# Substitutions in a minibinder against a Xanthomonas transposase

The target is a transposase from Xanthomonas, possibly a single domain of it.

Target sequence: MRDLRAQWDCTRRLGDEEWTQIAASLPGRLGSRARNATETRRFVESVLWVAATGARWTCVPAAAFGPWHGVYVRFARWAQRDAWRHVVGALQDPALRTALAALVAAYLDERCRREVLQRLEDAAPALQDPSDPLPRHGVA

Starting binder: STNEELDAIYREIERLILAGKNISGPAERYKALLAEVVGDDEDAPEDVELFFEDMIYQFRYRDFR

This is the structural model for those sequences.
Amino acid sequence: MRDLRAQWDCTRRLGDEEWTQIAASLPGRLGSRARNATETRRFVESVLWVAATGARWTCVPAAAFGPWHGVYVRFARWAQRDAWRHVVGALQDPALRTALAALVAAYLDERCRREVLQRLEDAAPALQDPSDPLPRHGVA
Amino acid sequence: STNEELDAIYREIERLILAGKNISGPAERYKALLAEVVGDDEDAPEDVELFFEDMIYQFRYRDFR
């Protein structure tokens, strides 16, 4: 069994050839916005570190990857745009592919759950118990 | 540093939410600083708002993964 955590400390980086393949897999505007490949590469590596280690986002080493806050925001945007599937498809390590896919799926599932709850709150005063137990005349 | 500042505001918001207190001031400071970190992408303000909503949800109902 591969030990992804032992493989992926904060100094682990993608090989240049693998990064080239990943960058080539990114579609359209996302690919063209990778003009500063160093910054985009570091970002992808930070997300792979989270996926490989199972660490909480708040544990992302800022010295290696910048503020975890920004890493999470960008990760979430890529997840909502279905961009991670291209990265998963281009990764060479099957265990890392599985870990990244699971991280993205967990995010999307939680996002979907939150959105459902928000819609229910917006659409349904009855679900919010609009008929408070009315000991009297059902006023106010 | 920016990371230290973001972390400090993040923890302040957490404490306020757990105490049931207003977060408007710290929330505005946090979002502004985070938008600077995310960069000048045309979608950055919307992405910051979505993340902030996720963060508040996690503080109230569960931790981040």

All structures and binding effects described here are computed predictions, not measurements.

## The binder's tail and the patch around target His69

The first variant, D63G, changes a binder loop residue that only grazes target Arg56. It ranks about level with the starting design, which remains the reference. Gly63 makes no lasting contact, so the aspartate probably contributes little in this pose.

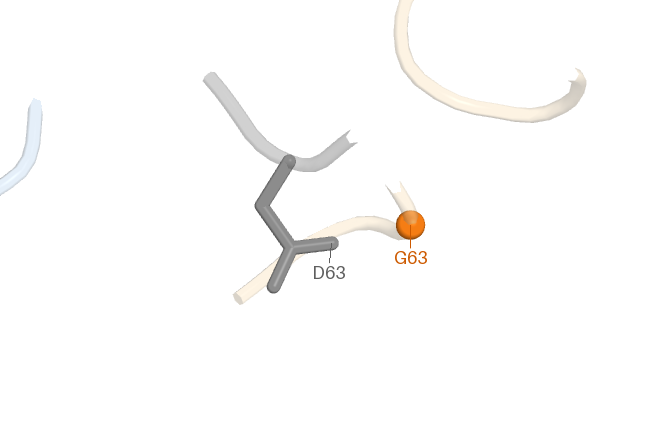
D63G, with the old binder overlaid on the new pose and no target residue near enough to draw; close-ups show old side chains in gray, new ones in orange and target residues in blue. Dashes in these pictures mark polar contacts in a single prediction; only those that persist from model to model count as bonds in the text.

Y30F and R62H come together. Binder Tyr30 packs against target His69 and hydrogen-bonds to it, while binder Arg62 forms a salt bridge with target Glu110, near the like-charged Arg113. The variant is predicted to bind worse, and its placement is uncertain. Losing either the hydroxyl or the salt bridge could be responsible.

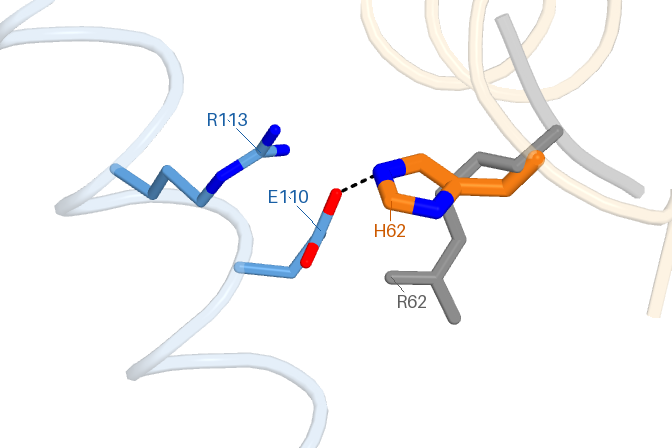
R62H with target Glu110 and Arg113.

L6Q replaces a leucine in the binder's first helix that rests on target Pro67 and His69. It ranks lower, with no reliable pose. A polar amide is probably a poor cover for those rings.

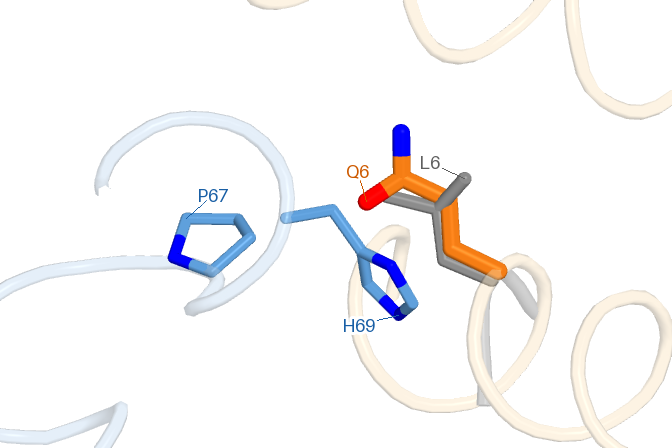
L6Q with target Pro67 and His69.

V37A shortens a binder side chain lying against target Pro67, and the accompanying R62S removes the arginine paired with target Glu110. The pair comes out behind in the prediction and cannot be docked with confidence. Lost packing and lost charge pairing are both plausible causes.

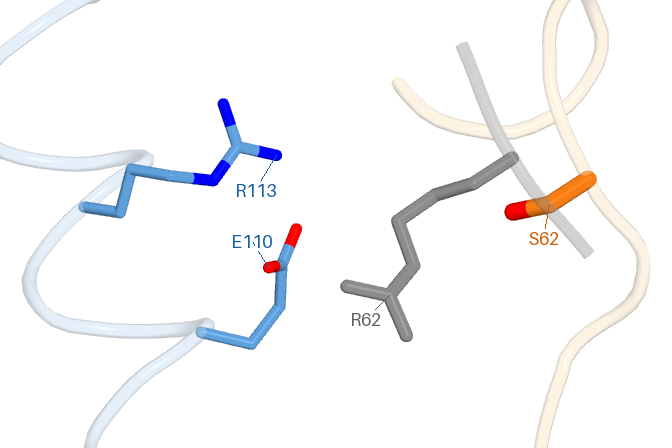
R62S with target Glu110 and Arg113.

L6F returns to the leucine on target Pro67 and His69. Predicted binding is far weaker, again without a dependable pose. Since glutamine also loses here, the site seems to need leucine's shape as well as its hydrophobicity.

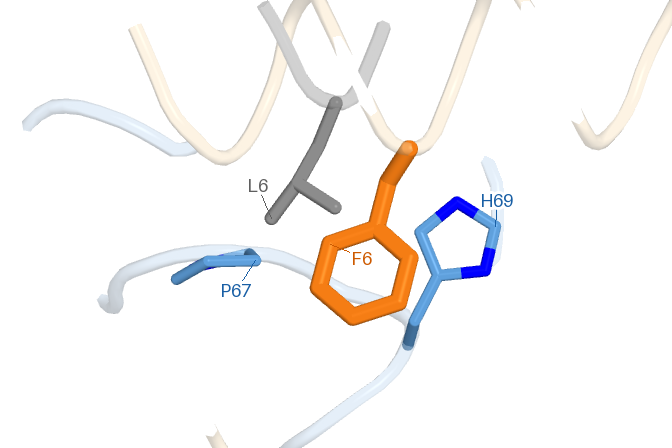
L6F with target Pro67 and His69.

## The third helix and its neighbors

L50E alters a leucine in the binder's third helix that only brushes target Gln80 and Arg111. The variant is predicted to bind more tightly and becomes the reference. Glu50 forms salt bridges with target Arg111 and Arg114, which likely explains the gain: an underused hydrophobic residue gives way to a complementary charge. The pose also shifts, pairing binder Asp40 with target Arg33 and moving binder Val38 from target Val73 to Arg74.

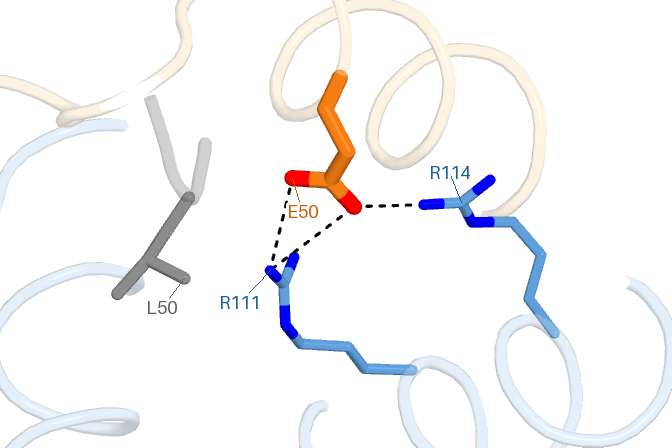
L50E with target Arg111 and Arg114, the old binder overlaid on the new pose.

Next door, F51N removes a ring that packs against target Tyr72 and Val73. It ranks far lower, and no trustworthy pose emerges. Asparagine is probably too small to cover this hydrophobic surface.

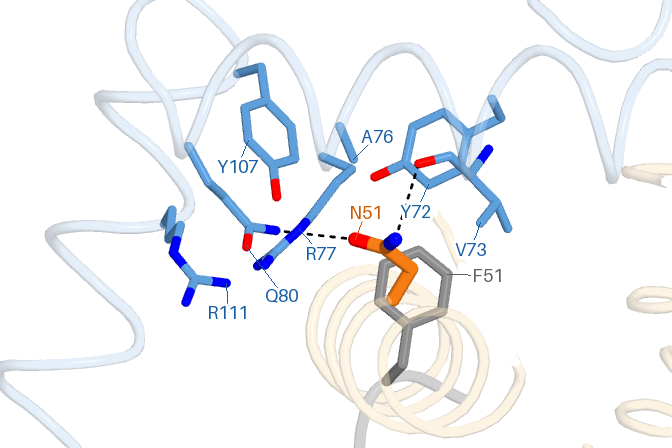
F51N with nearby target residues, including Tyr72 and Val73.

Across in the first helix, Y10T replaces a tyrosine lying against target Trp68 and His69. This is predicted to destabilize the complex greatly, leaving the pose unresolved. A short, branched threonine presumably cannot reach the rings that tyrosine covers.

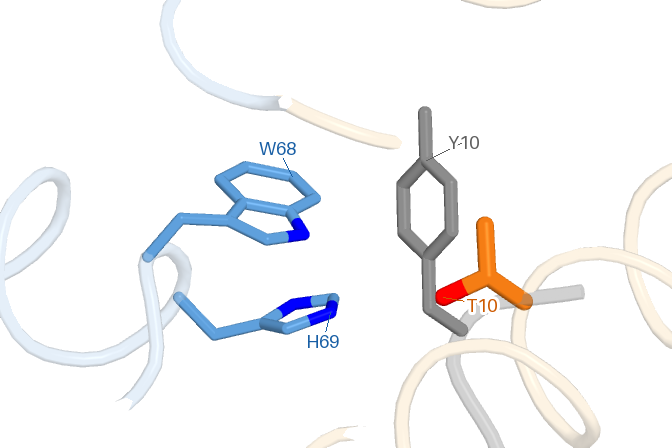
Y10T with target Trp68 and His69.

E50R reverses the charge that pairs with target Arg111 and Arg114. With it comes R62Q, at a binder arginine that now sits near target Arg56. The variant is predicted to bind more weakly. In a shifted pose, Arg50 packs against target Gln80 and Arg111, placing like charges together, and Gln62 has no stable contact. Trading salt bridges for repulsion is the likely cost, although the two substitutions are not separated.

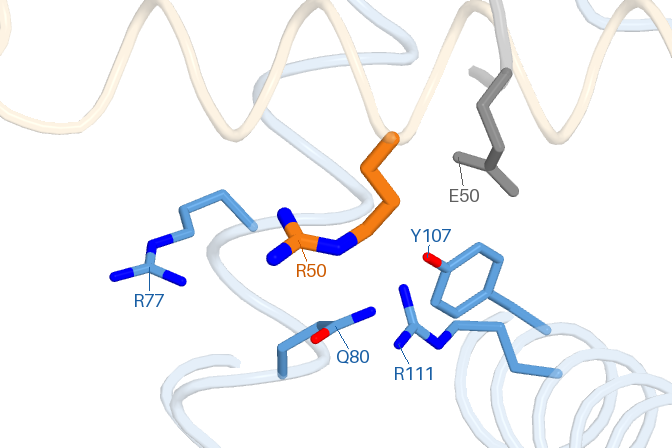
E50R with target Arg77, Gln80, Tyr107 and Arg111, the old binder overlaid on the new pose.

## Polar contacts across the interface

D7N neutralizes a binder aspartate that hydrogen-bonds to target Trp68 and His69. It comes out ahead in the prediction and is carried forward with Glu50 as the reference. Asn7 keeps the same hydrogen bonds, and some way off, binder Tyr57 gains packing against target Glu110. The charge appears unnecessary, but the contacts do not clearly explain the improvement.

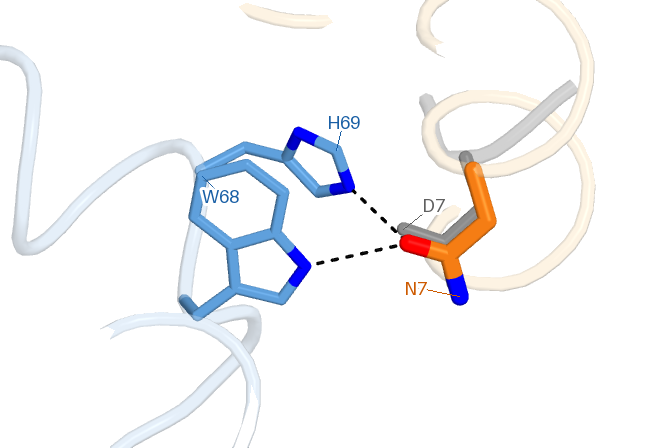
D7N with target Trp68 and His69.

E42P and D63I each remove an acid from a binder loop. Glu42 forms a salt bridge with target Arg29 and a backbone hydrogen bond with Arg81; Asp63, in this reference, pairs with target Arg56. The variant is predicted to bind far worse. The pose moves, leaving Pro42 in only glancing contact with target Arg33 and Ile63 against target Glu110. Both salt bridges are gone, and proline may also distort the loop, so neither substitution can be singled out.

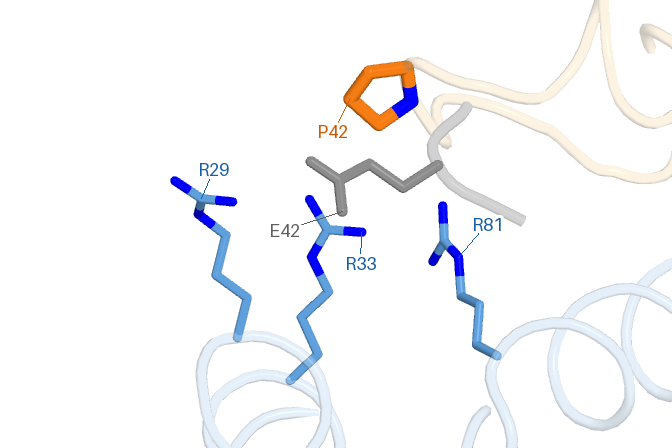
E42P with target Arg29, Arg33 and Arg81.

D54L replaces a third-helix aspartate that forms salt bridges with target Arg111 and Arg114. It ranks lower. Leu54 still packs against both arginines but cannot balance their charge, and binder Glu50 loses its salt bridges too. The two acids seem to work together, and new contacts elsewhere, such as binder Gln58 with target Tyr72, do not compensate.

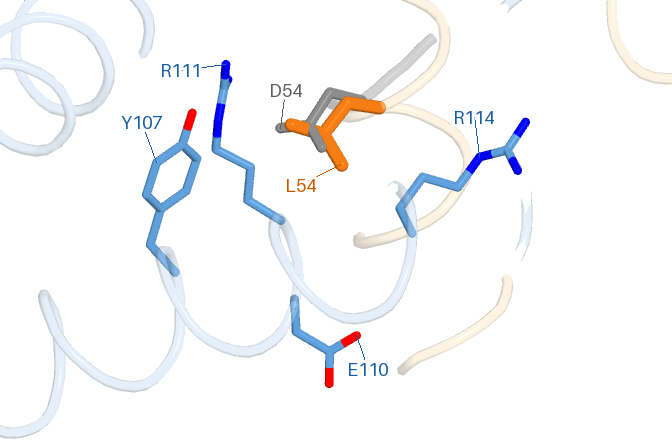
D54L with target Tyr107, Glu110, Arg111 and Arg114.

## Around target Val73 and His69

F51H changes the binder ring on target Tyr72 and Val73. Predicted binding is essentially unchanged, and the reference keeps Phe51. His51 packs against the same residues in a shifted pose, where binder Asp47 pairs with target Arg77. Set beside the asparagine variant, this suggests that a flat ring matters more than strict hydrophobicity.

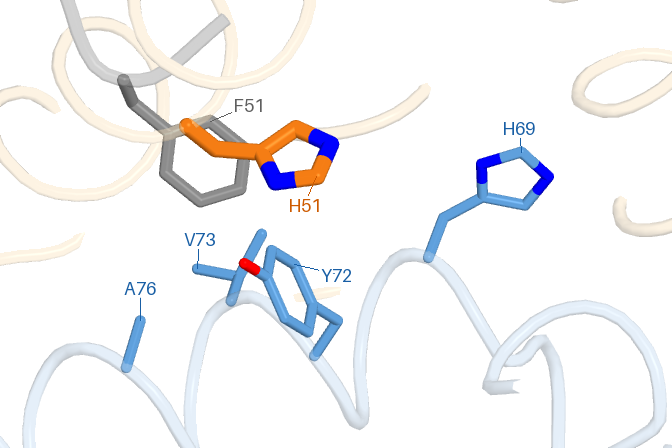
F51H with target His69, Tyr72, Val73 and Ala76.

L34Q substitutes a leucine in the binder's second helix that contacts target His69 and Val73. The variant falls far behind in the prediction. Gln34 makes no persistent contact, and the backbone hydrogen bond between binder Asn7 and target His69 disappears. Leucine probably provides nonpolar packing that also steadies its neighbors.

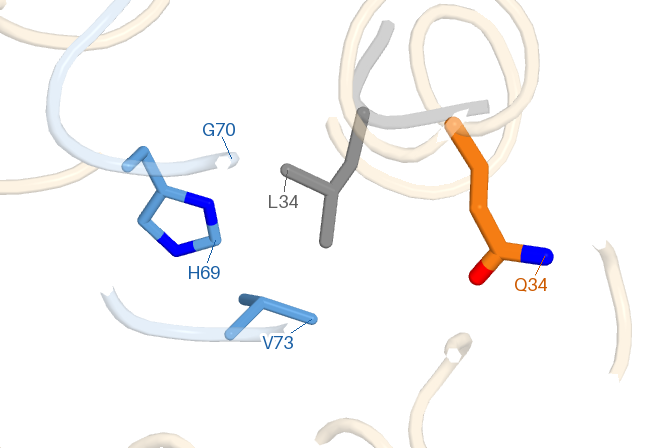
L34Q with target His69, Gly70 and Val73.

N7I puts a hydrocarbon side chain where the binder's asparagine hydrogen-bonds to target Trp68 and His69. It is predicted to bind far more weakly, with no well-defined pose. Aspartate and asparagine both hydrogen-bond here, whereas isoleucine's side chain cannot, which probably accounts for the loss.

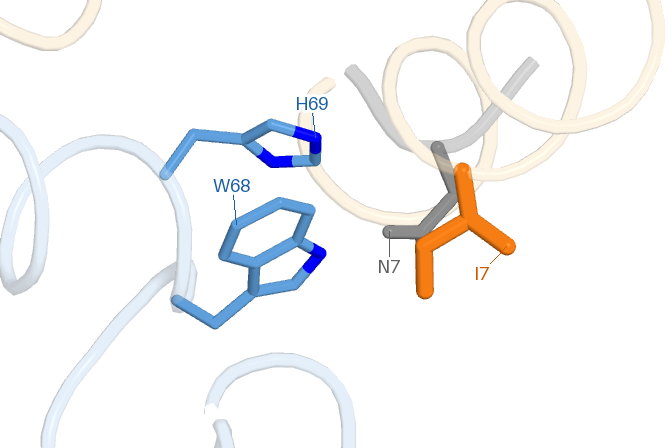
N7I with target Trp68 and His69.

V38W and D43E are made together. Binder Val38 packs against target Arg74, while binder Asp43 forms salt bridges with target Arg33, Arg74 and Arg81 and a hydrogen bond with Trp78. The variant is predicted to bind better and becomes the reference. Trp38 spreads over target Gly70, Val73 and Arg74 and hydrogen-bonds to the Gly70 backbone; Glu43 keeps the aspartate's partners. Binder Thr2 also gains packing on target Pro67, and binder Tyr30 on Val73. The indole's broader footprint is a plausible explanation, but neither substitution is tested alone.

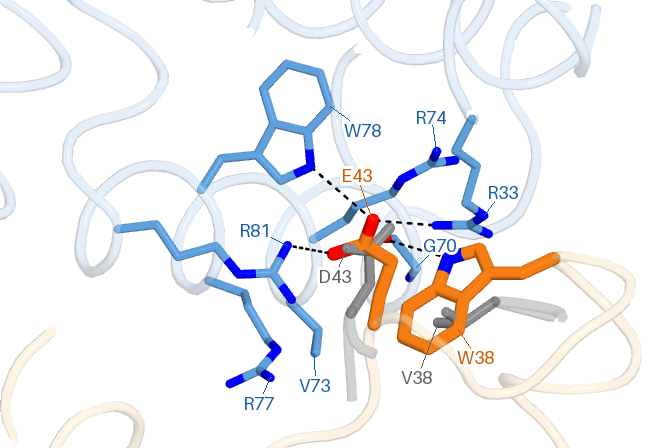
V38W and D43E with surrounding target residues, including Arg33, Gly70, Val73, Arg74, Trp78 and Arg81.

## What the target wants from a binder

The best design carries D7N, V38W, D43E and L50E. It ranks far above the start, and its interface is predicted with confidence.

Final binder: STNEELNAIYREIERLILAGKNISGPAERYKALLAEVWGDDEEAPEDVEEFFEDMIYQFRYRDFR

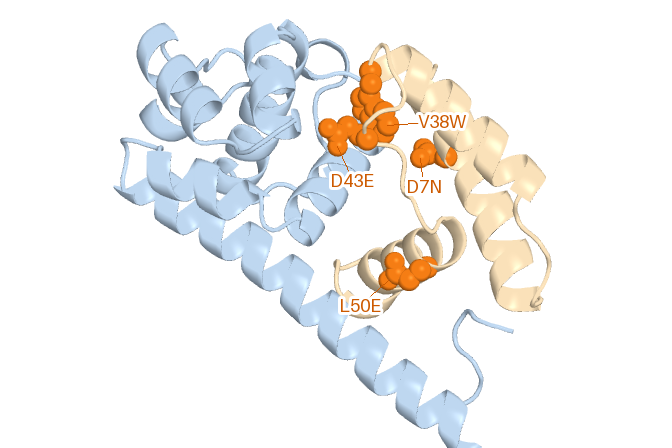
The whole final complex, with the target in pale blue, the binder in pale orange and side chains that differ from the start as orange spheres.

The predictions favor close-fitting cover for the target surface running from Pro67 to Val73. On the binder, that means leucines at positions 6 and 34, a large side chain such as tyrosine at 10, and a ring at 51, where phenylalanine or histidine serves. Position 7 favors a small hydrogen-bonding group facing target His69, with asparagine ahead of aspartate. Binder Tyr30, Val37 and Trp38 also line this surface, although the evidence for each comes from paired substitutions.

Around that patch, the predictions favor acids facing the target's arginines. Binder Glu50 and Asp54, opposite target Arg111 and Arg114, have the clearest support. The loop acids Asp40, Glu42 and Glu43 add modelled salt bridges across target Arg29, Arg33, Arg74 and Arg81.

The predictions argue against glutamine at either leucine, extra bulk at position 6, small polar replacements for the rings at 10 and 51, and hydrophobic residues at 7 or 54. Arginine at 50 and proline at 42 also look unfavorable, though each is seen only alongside another substitution.